Designing a minibinder against a CZB domain-containing protein

A helical surface that mixes hydrophobic and charged side chains poses a double problem: a binder must cover the oily patches without stranding polar groups away from water. The CZB domain-containing protein from Bacterioplanoides presented such a surface to a 63-residue minibinder.

Target sequence: MIYVQNGYQAMEKGHDSDAWQAVALNHQQCRFGQWYDHGIGRQLFSHLPTYPRIDPVHQELHREMHEILDLVEAQDWRKNIRVHGKVQQGFHNLEQHSTELISLVDQLTDEKLRFETGSSDEETEIDLF

Starting binder: SSKERIYEQILIALMMALMLAATEKQRKKIIRKIKKLEKKNPKLKKKYEKIVKKLEKGEFKIF

Predicted starting complex, target first:
């Protein structure tokens, strides 16, 4: 369910796991991507300034996950210190892009409230970070 | 109301972001914002509280 958590599980449980299947989806197939590109998310948010900034970060998140899966599939990461190190760096980069993506969605929701209600409410002032 | 629809749109966007969160700190912050929206919108709370509880516990697949 949680994308990054499934990435860690996929590495531990291997190719046949549900976690591997979940993170092998590309950015258009995942639930966030379906909402963003084709669903209600596009319809209701695409006029906001932050919306177009989300897509490249989301694409990069999936690209980095697939690089991790390729490394794990191609070599025995448990027995190879160099592969293990590359996988660890991959998850670090993935976590940085996840943080950026969430920050952009938080910005997007603040924009939605301000643009649609004229900034009359203060209930969304809590910063996600 | 139109304001309630906007809050629902925001709630759904936050739930989507929660699915891609990398850290427990990020998860907790998103959940706090979701809970704040629910507190101001009893109908939204009723509609989504079961899903939000599952997301809060780290339980998944429901969405």
């Amino acid at each position: 369910m949680i994308y990054v958590q499934n990435g860690y599980q996929a590495m531990e449980k291997g190719h046949d796991s549900d976690a591997w299947q979940a993170v092998a989806l590309n950015h258009q197939q995942c639930r966030f991507g379906q909402w963003y590109d084709h669903g209600i998310g596009r319809q209701l948010f695409s006029h906001l300034p932050t919306y177009p900034r989300i897509d490249p970060v989301h694409q990069e998140l999936h690209r980095e996950m697939h690089e991790i899966l390729d490394l794990v599939e191609a070599q025995d990461w448990r027995k190879n210190i160099r592969v293990h190190g590359k996988v660890q760096q991959g998850f670090h980069n993935l976590e940085q892009h996840s943080t950026e993506l969430i920050s952009l969605v938080d910005q997007l929701t603040d924009e939605k409230l301000r643009f649609e209600t004229g900034s009359s409410d203060e209930e969304t002032e809590i910063d996600l970070f | 109301s139109s304001k309630e629809r906007i809050y629902e749109q925001i709630l759904i966007a936050l739930m989507m972001a929660l699915m891609l969160a990398a850290t427990e700190k990020q998860r907790k912050k998103i959940i706090r914002k979701i809970k704040k929206l629910e507190k101001k919108n009893p109908k939204l709370k009723k509609k989504y509280e079961k899903i939000v509880k599952k997301l809060e516990k780290g339980e998944f697949k429901i969405f």

All structures and outcomes described here were predicted by computation, and none was measured. At the start, the binder's first helix lay along target residues including Phe32, Trp35, Val105 and Lys112, while its second helix reached target Thr99 and Ile102. Each variant made three swaps in the baseline, meaning the best design so far. Swapped residues always belong to the binder, and their contact partners to the target.

1. The first variant was L14Y + K29H + I62K. Leu14, in the first helix, had touched target Thr109; Lys29, in the second, had met Phe129; and Ile62, in the C-terminal tail, had grazed Arg31. Predicted binding was stronger, and this became the baseline. Tyr14 lay against target Val105 and hydrogen-bonded to Asp106 and Thr109, His29 also bonded to Asp106, and Lys62 reached Leu25. Tyrosine's ring and hydroxyl plausibly suited this mixed patch, although no swap was tested alone.

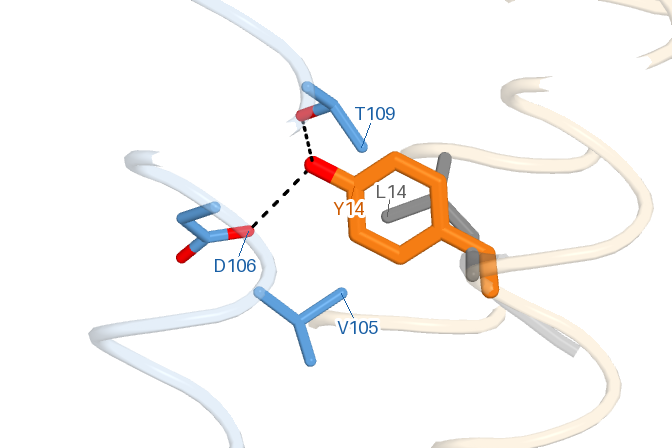
L14Y beside target Val105, Asp106 and Thr109, with the old side chain gray, the new one orange and target residues blue. Throughout, dashed lines are the polar contacts of just the one model drawn; the description keeps to bonds found in a majority of the models.

2. Y14S + L20M + K33N altered that tyrosine and first-helix Leu20, which had nestled among target Tyr3, Phe32, Leu61 and Leu101. Second-helix Lys33 had only brushed the target. The swaps were predicted to diminish binding. Ser14 held no steady contact and Met20 lost Leu61, though Asn33 bonded to the backbone of target Asp127. Serine was probably too short to carry its hydroxyl across the gap.

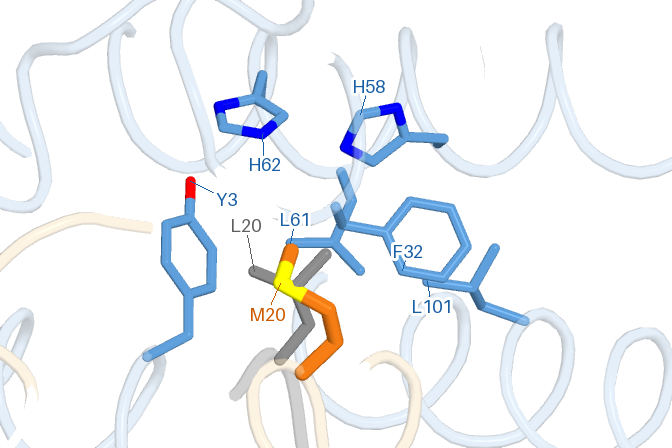
L20M among target Tyr3, Phe32, Leu61 and Leu101.

3. Before Q9E + Y14L + G58D, first-helix Gln9 had touched target Leu44 and Phe45 and hydrogen-bonded to Lys112, Tyr14 had bonded to Asp106 and Thr109, and Gly58 in the tail had paired with the Met1 backbone. Predicted binding was weaker. Glu9 formed a salt bridge with target Lys112 and Asp58 bonded to Gln5, but Leu14 merely rested on Thr109. Losing the tyrosine's hydrogen bonds may have outweighed those gains.

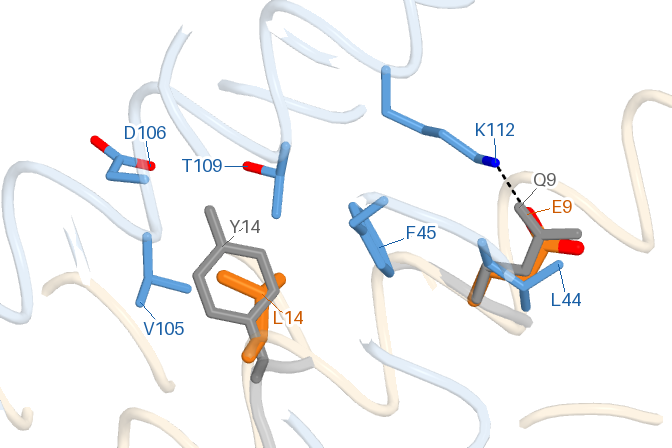
Q9E and Y14L with target Leu44, Phe45, Asp106, Thr109 and Lys112.

4. I6V + R27K + L37I replaced first-helix Ile6, which had touched target Glu116, and second-helix Arg27 and Leu37, which had touched Ile2 and Phe129 respectively. Predicted binding was essentially unchanged, and the baseline stayed. Val6 met target Leu113, Glu116 and Thr117, Lys27 kept Ile2, and Ile37 lost contact. These conservative swaps apparently preserved the chemistry that mattered.

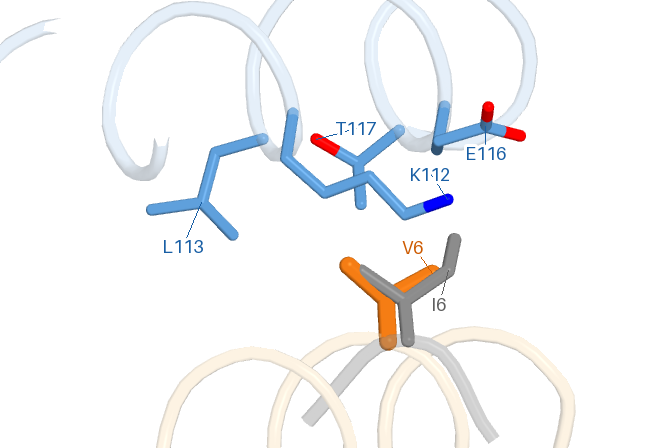
I6V near target Lys112, Leu113, Glu116 and Thr117.

5. Next came A17I + A22S + L37W. First-helix Ala17 had faced target Val105, Ala22 in the following loop had contacted Val4, Glu95 and Ser98, and Leu37 had met Phe129. The variant was predicted to bind about as well and was not kept. Ile17 added target Phe32, Leu101 and Ile102, Ser22 bonded to Ser98, and Trp37 found Leu113. However, binder Leu20 lost target Leu101, suggesting that extra bulk mostly redistributed the packing.

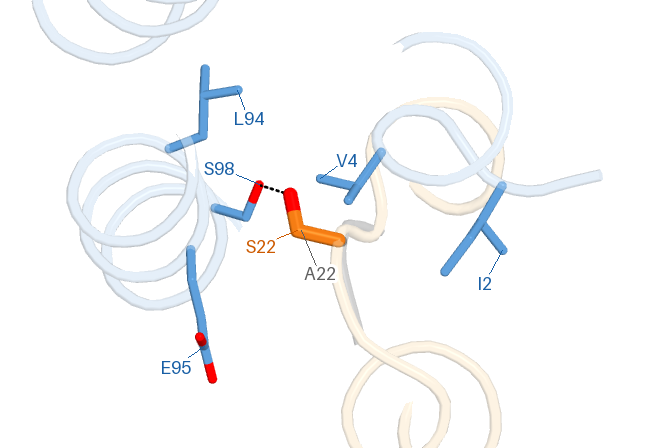
A22S beside target Val4, Glu95 and Ser98.

6. In K3Y + K36W + L37M, the outgoing Lys3 had touched target Glu122 from the first helix, while Lys36 and Leu37 had shared Phe129 from the second. Predicted binding held level, leaving the baseline in place. Tyr3 met target Thr117, Trp36 met Asp127 and Leu128, and Met37 had no lasting partner. Position 37 had now accepted several side chains and probably contributed little.

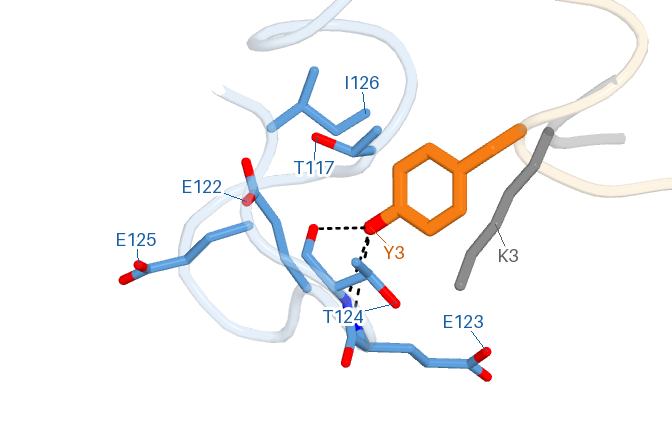
K3Y with target Thr117 and the stretch from Glu122 to Ile126.

7. S2N + Q9E + E59K changed first-helix Ser2 and tail residue Glu59, neither in steady contact, along with Gln9, the hydrogen-bond partner of target Lys112. The combination was predicted to boost binding and became the baseline. Glu9 formed a salt bridge with Lys112 despite nearby target Glu116, while Asn2 and Lys59 only skimmed the surface. The binder shifted, and in this pose its Phe63 sat among target Tyr8, Met11, Trp77, Gln88 and Phe91. Charge pairing may have helped now that Tyr14 was present, unlike in variant 3, but the other swaps and the shift could also have contributed.

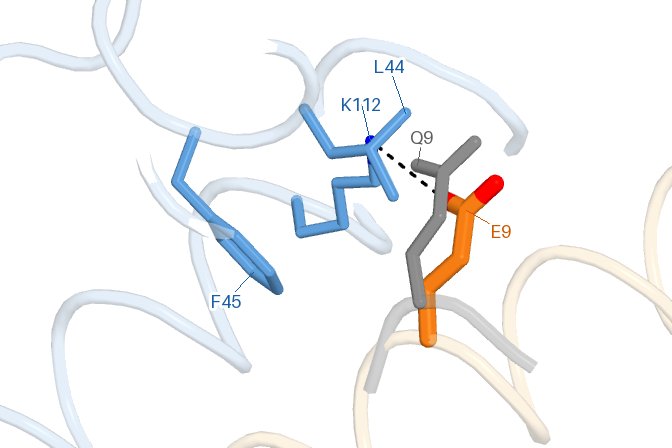
Q9E beside target Leu44, Phe45 and Lys112.

8. Y14H + Q26S + K61Y followed. Tyr14 had bonded to target Asp106 and Thr109, and second-helix Gln26 to Glu95, Ser98 and Thr99; Lys61 in the tail had contacted Tyr8 and formed a salt bridge with Glu12. Predicted binding was far weaker. In a shifted pose, His14 kept the Asp106 bond but not the one to Thr109, Ser26 scarcely reached the target, and Tyr61 disengaged. Thinning the polar contacts in three places at once was the likely cause.

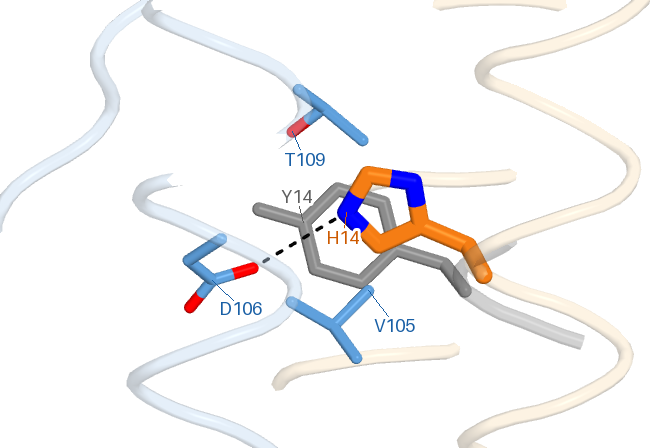
Y14H against target Val105, Asp106 and Thr109.

9. Y7I + E9V + K61F replaced first-helix Tyr7, which had rested on target Leu113, and Glu9 and Lys61, the partners of target Lys112 and Glu12. This set was predicted to diminish binding sharply. The binder moved, with Ile7 on target Leu128, Val9 on Leu44 and Phe45, and Phe61 lacking any stable contact. Nonpolar side chains could sustain neither salt bridge, which probably explained much of the loss.

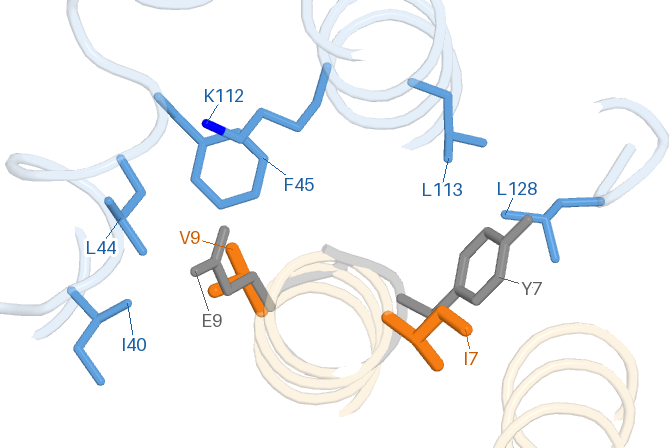
E9V and Y7I with target Leu44, Phe45, Lys112, Leu113 and Leu128.

10. Before Y14L + M16H + F60L, Tyr14 had engaged target Val105, Asp106 and Thr109, first-helix Met16 had lain across Arg31, Phe32 and Trp35, and tail residue Phe60 had covered Ile2 and Val4. Much weaker predicted binding resulted. Leu14 lost the hydrogen bonds, His16 kept methionine's neighbors, and Leu60 made only glancing contact. Besides the missing tyrosine, a polar ring on an aromatic patch and a looser tail may each have carried a cost.

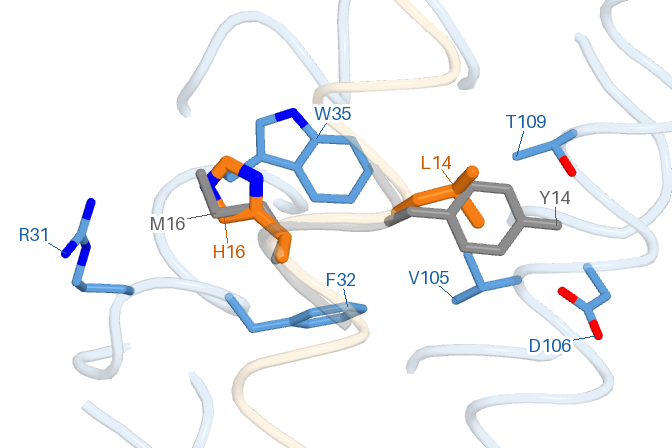
M16H and Y14L with target Arg31, Phe32, Trp35, Asp106 and Thr109.

11. M16F + L20S + K59N revisited Met16 on that patch, Leu20 against target Tyr3, Phe32 and Leu101, and Lys59, which had grazed Gln5 and Tyr8. Predicted binding was weaker. The pose shifted, Phe16 retained the same partners, and Asn59 had none. Ser20 kept its backbone bond to target Ser98 but lost all of leucine's packing, so an uncovered hydrophobic patch seemed the likeliest reason.

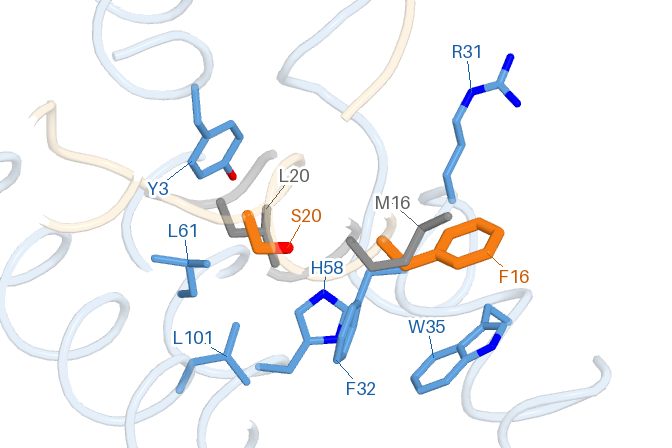
L20S and M16F among target Tyr3, Arg31, Phe32, Trp35 and Leu101.

12. With I6V + I30V + G58V, valine replaced Ile6 at target Lys112 and Glu116, second-helix Ile30 at Ile102, and Gly58, whose backbone had bonded to Gln5. Together the swaps were predicted to diminish binding. Val6 made the contacts tolerated in variant 4, and Val30 still touched Ile102. Val58 met target Ile2, but both it and binder Lys57 lost their bonds to Gln5. A branched residue may have resisted a backbone shape open to glycine.

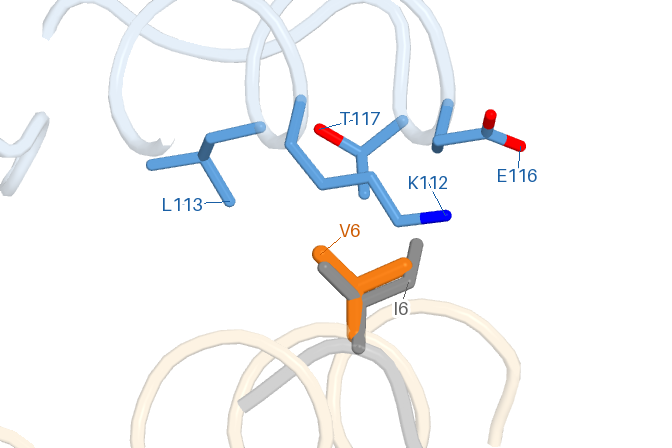
I6V alongside target Lys112, Leu113, Glu116 and Thr117.

13. Y7F + E9K + F63R exchanged Tyr7 on target Leu113, Glu9 opposite Lys112, and Phe63 in the largely aromatic pocket around Trp77. Predicted binding became far weaker. Phe7 kept Leu113 as the pose changed, but Lys9 lost the salt bridge, and Arg63 lay outside the pocket near target Arg31. Both new positive charges appeared poorly matched to these basic parts of the target.

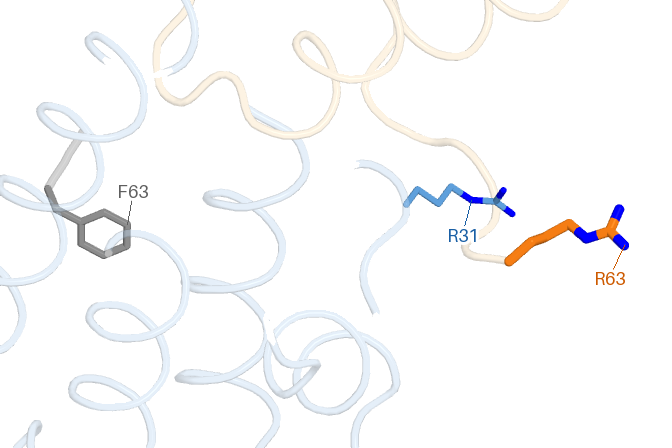
F63R near target Arg31, with the old binder laid onto the new pose.

14. In A22D + L55F + F63Y, the original Ala22 had touched target Glu95 and bonded through its backbone to Ser98, third-helix Leu55 had brushed Ile2, and Phe63 had occupied its pocket. Binding was predicted to be weaker. Asp22 bonded to the Glu95 backbone but brought two negative charges together, Phe55 remained marginal, and Tyr63 lost the pocket. Repulsion and the cost of burying a hydroxyl were both plausible causes.

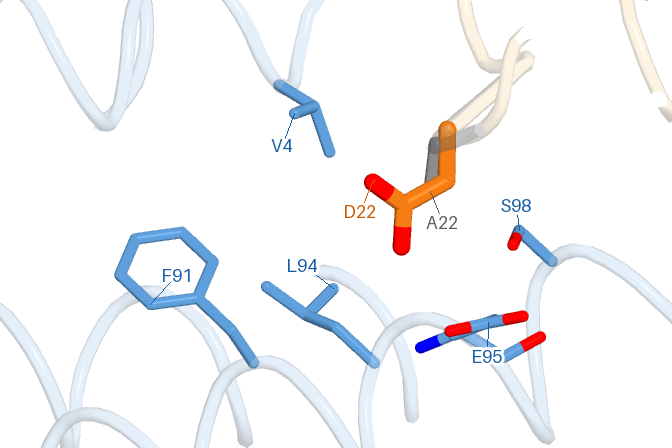
A22D beside target Val4, Glu95 and Ser98.

15. I6F + K57E + F63M acted on Ile6, beside target Lys112 and Glu116; Lys57, backbone-bonded to Gln5; and Phe63, among Tyr8, Trp77 and Phe91. The variant was predicted to diminish binding greatly. Phe6 added target Leu113, but Glu57 lost contact and Met63 settled on Tyr3. A flexible thioether may have been a poor substitute for a flat ring among aromatics, though its effect was not isolated.

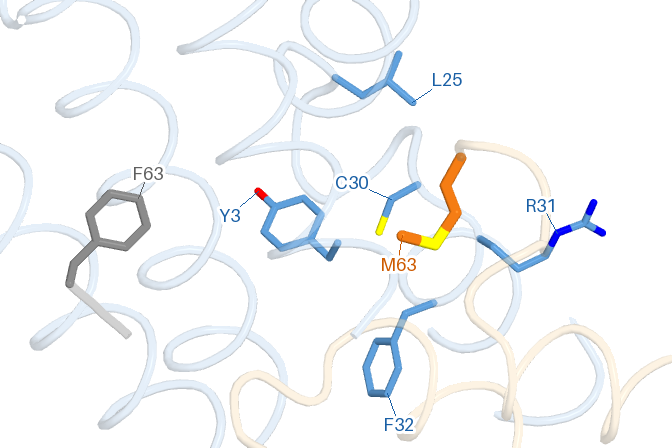
F63M with target Tyr3, Leu25, Arg31 and Phe32, the old binder laid onto the new pose.

16. K3Q + E9F + K59T replaced Lys3 on target Thr117, Glu9 at Leu44 and Lys112, and the lightly engaged Lys59. Predicted binding came out weaker. Gln3 lost contact, Thr59 gained a backbone bond to target Gln5, and Phe9 spread over Ile40, Leu44 and Phe45. As in variant 9, hydrophobic contact apparently failed to repay the lost salt bridge.

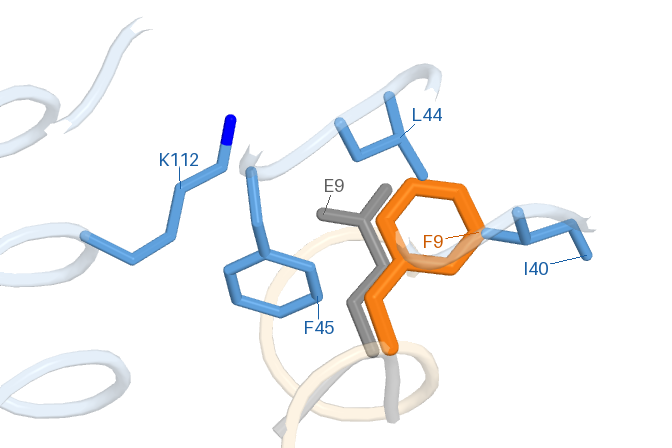
E9F among target Ile40, Leu44, Phe45 and Lys112.

The best design overall was variant 7, carrying S2N + Q9E + L14Y + K29H + E59K + I62K. Its predicted binding was far stronger than that of the starting binder, and its interface was modelled with confidence.

Final binder: SNKERIYEEILIAYMMALMLAATEKQRKHIIRKIKKLEKKNPKLKKKYEKIVKKLEKGKFKKF

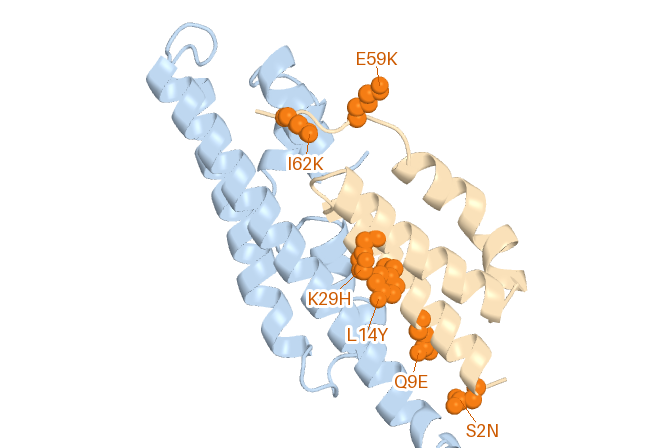
The whole final complex, with the target pale blue, the binder pale orange and side chains that differ from the start as orange spheres.

Because swaps always came in groups, the preferences of single positions remained inferences. The predictions favored a hydrophobic first helix, with binder Ile10 on target Leu113, Met16 on Phe32 and Trp35, and Leu20 on Tyr3 and Leu101. Around it they favored matched polar groups: tyrosine at 14 for target Asp106 and Thr109, histidine at 29 for Asp106, glutamate at 9 for Lys112, and glutamine at 26 for Ser98 and Thr99. In the tail they favored glycine at 58, phenylalanine at 60, lysine at 61 opposite target Glu12, and phenylalanine at 63 in the aromatic pocket.

Extra bulk at binder positions 17, 36 and 37 brought no predicted gain. The predictions disfavored variants that removed Tyr14 or Phe63, shortened Leu20 or Gln26 to serine, traded salt bridges for nonpolar side chains, or placed like charges near target Arg31 or Glu95.